Q: The target is an HTH LytTR-type domain-containing protein from Robinsoniella: MKVVIKKIPEDKIEYAALHVHELTPQAEQISSYIENEEYNAVIVPCTADGKIYRIPSESIYIIESVDNVQYVHTREKIFESAKKLYELEKLLPVKFVRVSKSVILHLNKVSVYSPLANGLMKAELDNGASVYISRKYLKDLRALIREGLR

The starting nanobody, numbered sequentially along its chain, is: EVQLQASGGGLVQAGGSLRLSCAASGRTSGVKTMAWFRQAPGKEREFVTAIRGEIIYYSYTDSVKGRFTISRDNAKNTVYLEMNSLKPEDTAVYYCATPKSLKLGSVFSPDEYDYWGQGTQVTVSS

A model of the two together, with the target as the first chain:
């Protein structure tokens, strides 16, 4: 597959198009890699049970702060991070967004968004977790949420 | 040491509703995670739902999705399970549980929970 890179004006939306004869598993993997921004993936050092783990950002679902300890939730496991929420927010890719004063959500892990009558939004993740996006944070996130629905 | 008391079970017709309560007493200042499990006759104990801080977990199965709601009243150290549109397959003893610490490897596994209530029977007639 040939790659063509073109500069565009800053006021135009960046996009990628895959021109394929058929939708192969390889083409789906490339599409997913770009859509999930996996080229921006980082490693988060975490701990559990006295052991140090290198947690890739693409495996992270939720980060929560409880009693000043940051807990990193993957699909089924929970780890601890020594970094504060604001530090993790700066370190992690753009699809990691603050949704409350104590929670960072990985938007690429959300399977369903449900608007609520009180102006909140419920985000359901594919591991069975749910979080609410508060009104304060939802205003800035609407474009990212709509992009994820495409 | 934490003691849990589950209540609110009973007999209800299919389509009905029940609200279960789990009250925590003892050293409750560290209780941040509360889960509901259920066990039908002859079956393994299964995860229903949990609340941990601002995060709510529901079972992967579609059997409870959209019908059950977990909530917490921190002032009373009590967690509620509101069960709507009840079905005969929801018949079980419902248990609440909490771990002794925030270091919980998996929210879904009963082995991660240290303190258990005695359970409350829910029976849904067809």
């Amino acid at each position: 597959m040939k790659v063509v890179i073109k500069k565009i004006p800053e006021d135009k939306i960046e996009y990628a198009a895959l021109h394929v004869h058929e939708l192969t598993p390889q083409a789906e993997q490339i599409s997913s890699y770009i859509e999930n921004e996996e080229y921006n993936a980082v490693i988060v050092p975490c701990t559990a049970d006295g052991k140090i783990y290198r947690i890739p950002s693409e495996s992270i679902y939720i980060i929560e702060s409880v009693d000043n300890v940051q807990y990193v939730h993957t699909r089924e496991k929970i780890f601890e991070s020594a970094k504060k929420l604001y530090e993790l927010e700066k370190l992690l890719p753009v699809k990691f967004v603050r949704v409350s004063k104590s929670v960072i959500l990985h938007l690429n892990k959300v399977s369903v968004y449900s608007p609520l009558a009180n102006g909140l939004m419920k985000a359901e993740l594919d591991n069975g977790a749910s979080v609410y996006i508060s009104r304060k944070y939802l205003k800035d996130l609407r474009a990212l949420i709509r992009e994820g629905l495409r | 040491e934490v003691q849990l008391q589950a209540s609110g079970g009973g007999l209800v017709q299919a389509g009905g509703s029940l609200r279960l309560s789990c009250a925590a007493s003892g050293r409750t200042s560290g209780v941040k995670t509360m889960a509901w499990f259920r066990q039908a006759p002859g079956k393994e104990r299964e995860f229903v739902t949990a609340i941990r801080g601002e995060i709510i977990y529901y079972s992967y199965t579609d059997s409870v999705k959209g019908r059950f709601t977990i909530s917490r009243d921190n002032a009373k150290n009590t967690v509620y399970l509101e069960m709507n549109s009840l079905k005969p397959e929801d018949t079980a003893v419902y248990y609440c549980a909490t771990p002794k610490s925030l270091k919980l490897g998996s929210v879904f596994s009963p082995d991660e929970y240290d303190y258990w209530g005695q359970g409350t029977q829910v029976t849904v007639s067809s």

A: All structures and binding effects described here are computed predictions, not laboratory measurements.

Q: How does E54Y in CDR2 fare?

A: It ranks far worse and is dropped. The binder's Glu54 hydrogen-bonds to the target's Ser100 and Ser102 and rests against Val103. With tyrosine there is no reliable model of the complex, perhaps because the ring is too bulky for this spot.

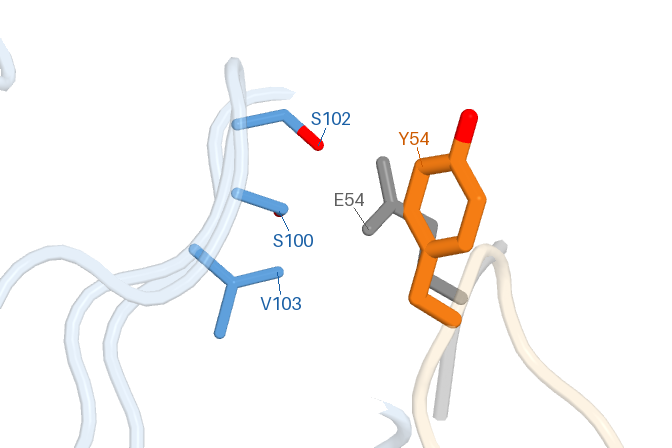
E54Y beside the target's Ser100, Ser102 and Val103, with the old side chain gray, the new one orange and target residues blue. These views use one predicted model apiece and draw its polar contacts as dashes; the discussion ignores those that don't recur across predictions.

Q: What about Y57I, also in CDR2?

A: It ranks better and becomes the working design. Tyr57 hydrogen-bonds to the target's His73 and touches Ala129; isoleucine instead pairs its backbone with Ser130 and lies against Tyr132.

The loop slides along by one residue, so the binder's Tyr58 inherits the His73 and Ala129 contacts, and its Ile55 gains a backbone bond to Tyr132. This strand pairing seems to outweigh the loss of Glu54's hydrogen bonds and of a salt bridge from the binder's Lys32 to the target's Asp67.

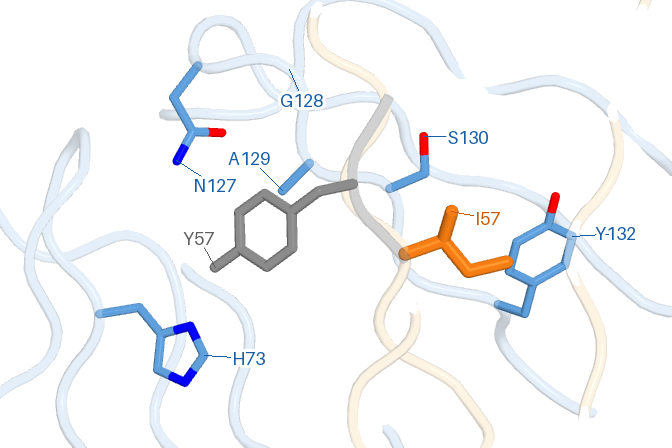
Y57I near the target's His73, Ala129, Ser130 and Tyr132.

Q: And Y58T with F108W in CDR3?

A: The pair is predicted to be very harmful, leaving no trustworthy complex, and is discarded. Threonine probably cannot reach the target's His73 as Tyr58 does, while tryptophan may crowd the target's Glu76, which Phe108 touches. Either could be responsible.

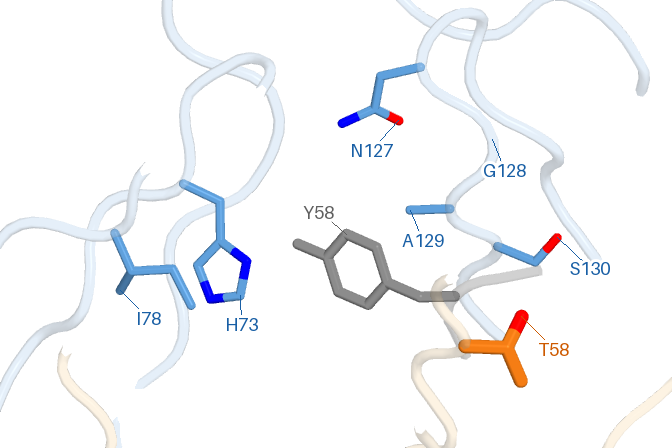
Y58T near the target's His73 and Ala129.

Q: What happens with R52G in CDR2 and S106N in CDR3?

A: This mutant ranks far worse, so neither mutation stays. Arg52 forms a salt bridge with the target's Glu64 and lies against His73 and Ile78, all impossible for glycine. Asparagine may also disturb Ser106's hydrogen bond to the target's Glu76, but the binder cannot be placed with any certainty.

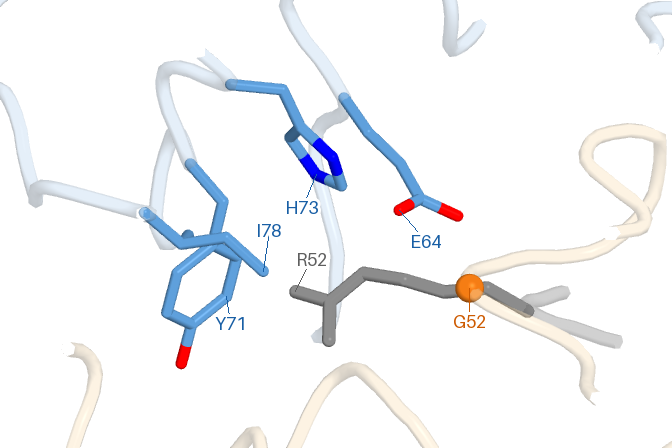
R52G near the target's Glu64, His73 and Ile78.

Q: How about R52Y with Y58E?

A: Together they are predicted to be very harmful and are rejected. Again no dependable complex emerges. The binder loses Arg52's positive charge and Tyr58's ring against the target's His73, and adds an acid to a loop facing the target's Glu64. Any of these could matter.

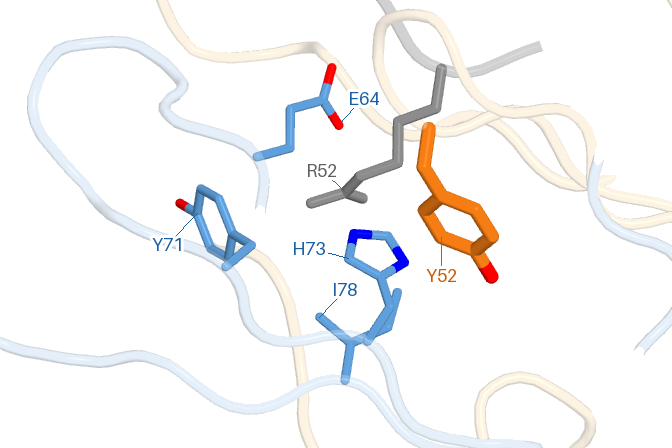
R52Y near the target's Glu64, His73 and Ile78.

Q: What do I56V in CDR2 and L102A in CDR3 do?

A: They rank far worse, with no credible binding arrangement, and are set aside. Ile56 sits against the target's Ile62 and Glu64, and Leu102 against its Val66 and Tyr71. Shrinking both plausibly leaves too little nonpolar contact.

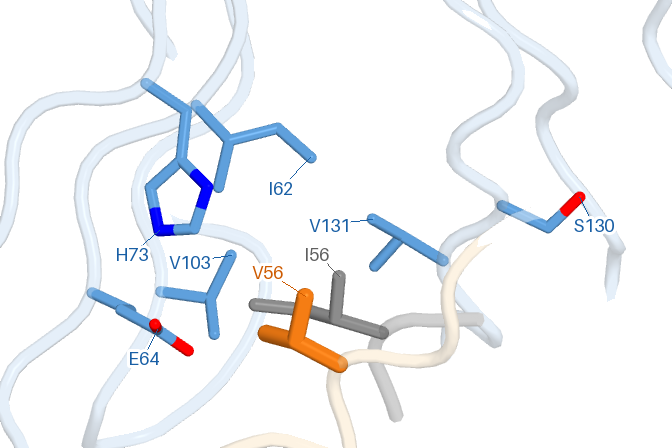
I56V near the target's Ile62 and Glu64.

Q: And R52Q with I57F?

A: The mutant ranks worse, and the working design stands. Glutamine hydrogen-bonds to the target's Glu64 and His73 but lacks arginine's salt bridge. Phe57 keeps isoleucine's contacts with the target's Ser130 and Tyr132. That makes the lost charge a suspect, though neither mutation is isolated.

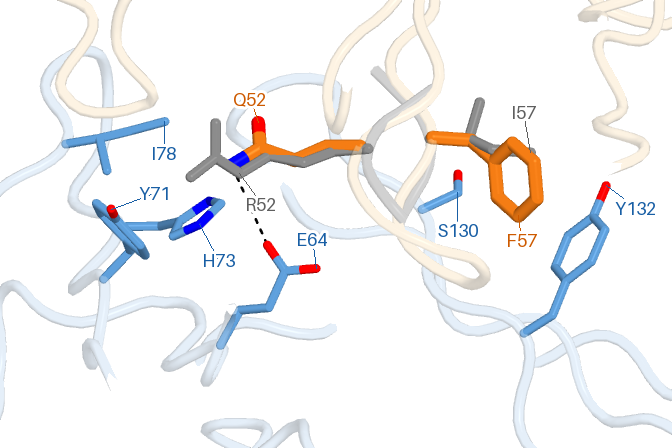
R52Q and I57F near the target's Glu64, His73, Ser130 and Tyr132.

Q: What of L104I in CDR3?

A: It is predicted to be harmful and is not kept. Leu104 lies against the target's Ile78 and pairs backbones with it, whereas isoleucine only grazes it. The binder's Ser106 and Val107 also lose their hydrogen bonds to the target's Glu76. Branching next to the backbone may distort the loop.

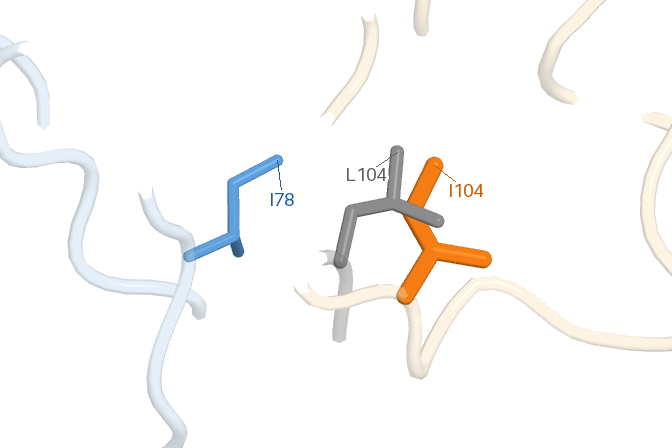
L104I beside the target's Ile78.

Q: How do I57S and CDR3's V107I fare together?

A: They rank far better, and both enter the working design. Ser57 keeps the backbone bond to the target's Ser130 but gives up touching Tyr132. Ile107 keeps valine's backbone bond to the target's Glu76 but leaves Ile78.

The binder's Ser106 settles against Glu76, while a salt bridge from its Lys65 to the target's Glu124 disappears. These contacts don't explain so large a gain, and neither mutation can be credited alone.

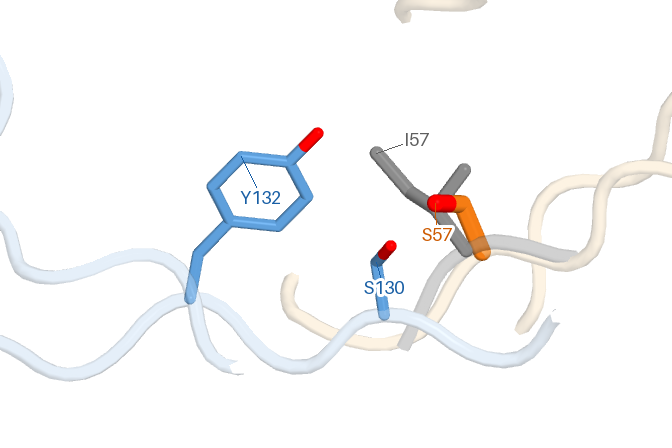
I57S beside the target's Ser130 and Tyr132.

Q: What about R52V with S57F?

A: This ranks worse and is dropped. Val52 touches the target's His73 but loses arginine's contacts with Glu64 and Ile78. Phe57 keeps the backbone bond to the target's Ser130 and meets Tyr132, which the binder's Ile55 stops touching. The missing salt bridge or the added bulk could be the cause.

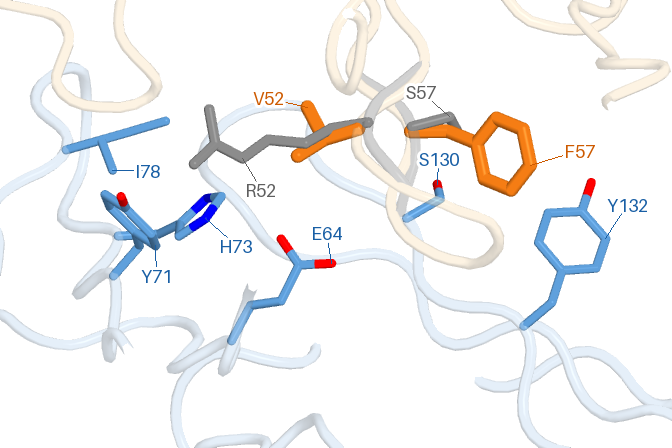
S57F and R52V near the target's Glu64, His73, Ser130 and Tyr132.

Q: And S57R with L102N?

A: The combination is predicted to be harmful, so it goes no further. Arg57 retains the backbone bond to the target's Ser130 and adds contact with Tyr132. Asn102 still touches the target's Tyr71 but loses Val66, and the binder's Ser106 fits less closely against Glu76. A polar amide may suit leucine's nonpolar patch poorly, though arginine could share the blame.

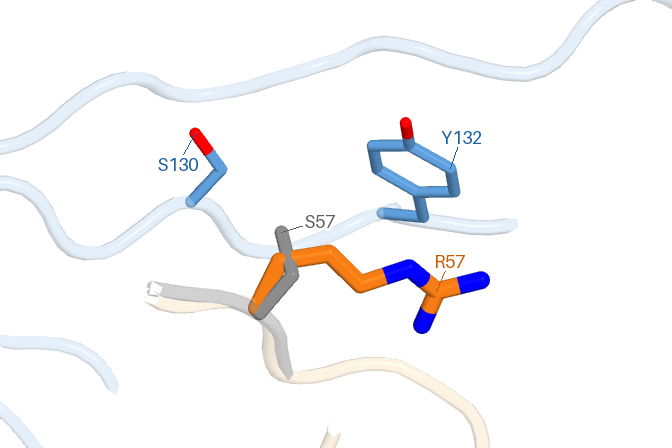
S57R beside the target's Ser130 and Tyr132.

Q: What does L104Y do?

A: It ranks far worse, and leucine stays. Tyrosine loses the backbone bond to the target's Ile78, merely brushing that residue and Lys77. The binder's Ser106 also lets go of the target's Glu76, suggesting that the ring pushes CDR3 out of position.

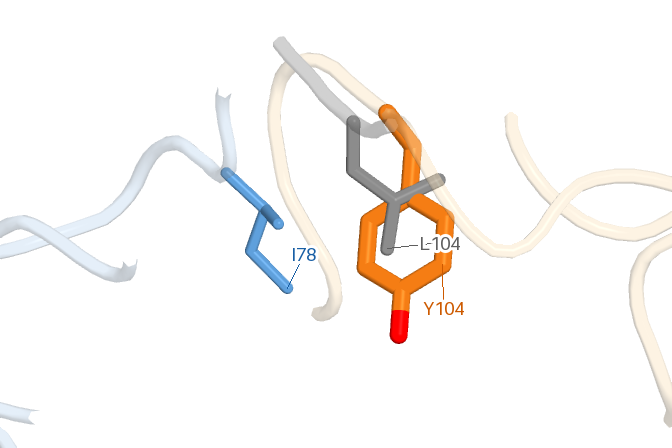
L104Y beside the target's Ile78.

Q: How does S106T fare?

A: It is predicted to be very harmful and is rejected. Serine hydrogen-bonds to the target's Glu76 and fits closely against it, while threonine hardly reaches Glu76 or Lys77. Gains elsewhere, including a hydrogen bond from the binder's Arg52 to the target's His73, don't compensate. There may be no room for the extra methyl group.

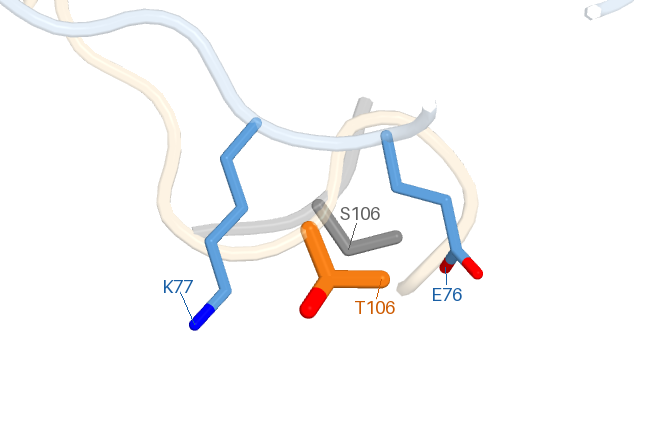
S106T beside the target's Glu76 and Lys77.

Q: What about K32Y in CDR1 with I56V?

A: The pair is predicted to be harmless, ranking about the same, and the working design is unchanged. Tyr32 keeps lysine's contact with the target's Val66 and adds a hydrogen bond to Glu64. Val56 still touches Glu64 but loses the target's Ile62, and the binder's Lys65 regains its salt bridge to Glu124.

Gains and losses may cancel. Valine being tolerated here hints that L102A drove the earlier drop, though the surrounding residues differ.

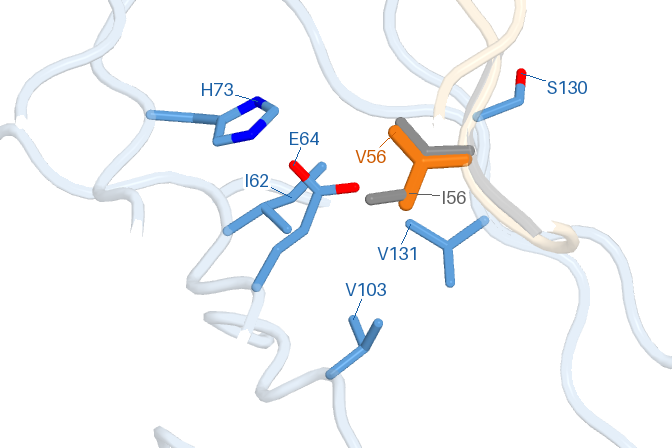
I56V near the target's Ile62 and Glu64.

Q: And L104K?

A: It ranks far worse and is discarded. Lysine gives up leucine's hold on the target's Ile78 and only skims Asp49 and Lys77. The binder's Lys103 and Gly105 form new backbone bonds, but its Leu102 leaves the target's Val66 and Tyr71. A charged side chain seems ill suited to this nonpolar spot.

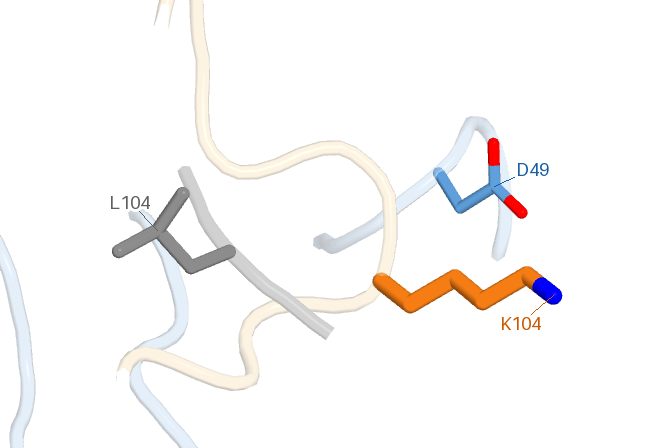
L104K near the target's Asp49, with the old binder laid onto the new pose.

Q: Which design is best overall?

A: The one carrying Y57S and V107I relative to the start. It ranks far better than the starting nanobody, with a confidently predicted interface: EVQLQASGGGLVQAGGSLRLSCAASGRTSGVKTMAWFRQAPGKEREFVTAIRGEIISYSYTDSVKGRFTISRDNAKNTVYLEMNSLKPEDTAVYYCATPKSLKLGSIFSPDEYDYWGQGTQVTVSS

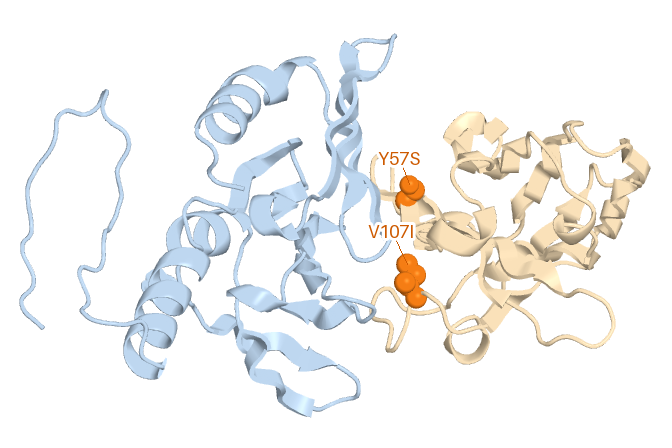
The final complex, with the target pale blue, the binder pale orange and side chains that differ from the start as orange spheres.

Q: What does this target want from a binder?

A: The predictions favor backbone pairing on both sides of the site: CDR2 residues 55, 57 and 59 with the target's Tyr132, Ser130 and Gly128, and CDR3 residues 104 and 107 with its Ile78 and Glu76.

The clearest side-chain preferences are the binder's Leu104 against Ile78 and its small Ser106 hydrogen-bonding to Glu76. Combined mutations suggest keeping Arg52 for the target's Glu64, Tyr58 for His73 and nonpolar Leu102 for Val66 and Tyr71, with serine at 57 alongside isoleucine at 107. The binder's Lys103 also forms a salt bridge with Glu80, though its importance is untested.

The predictions disfavor threonine at 106, a beta-branched, aromatic or positively charged replacement at 104, tyrosine at 54 in the starting arrangement, and probably any loss of positive charge at 52.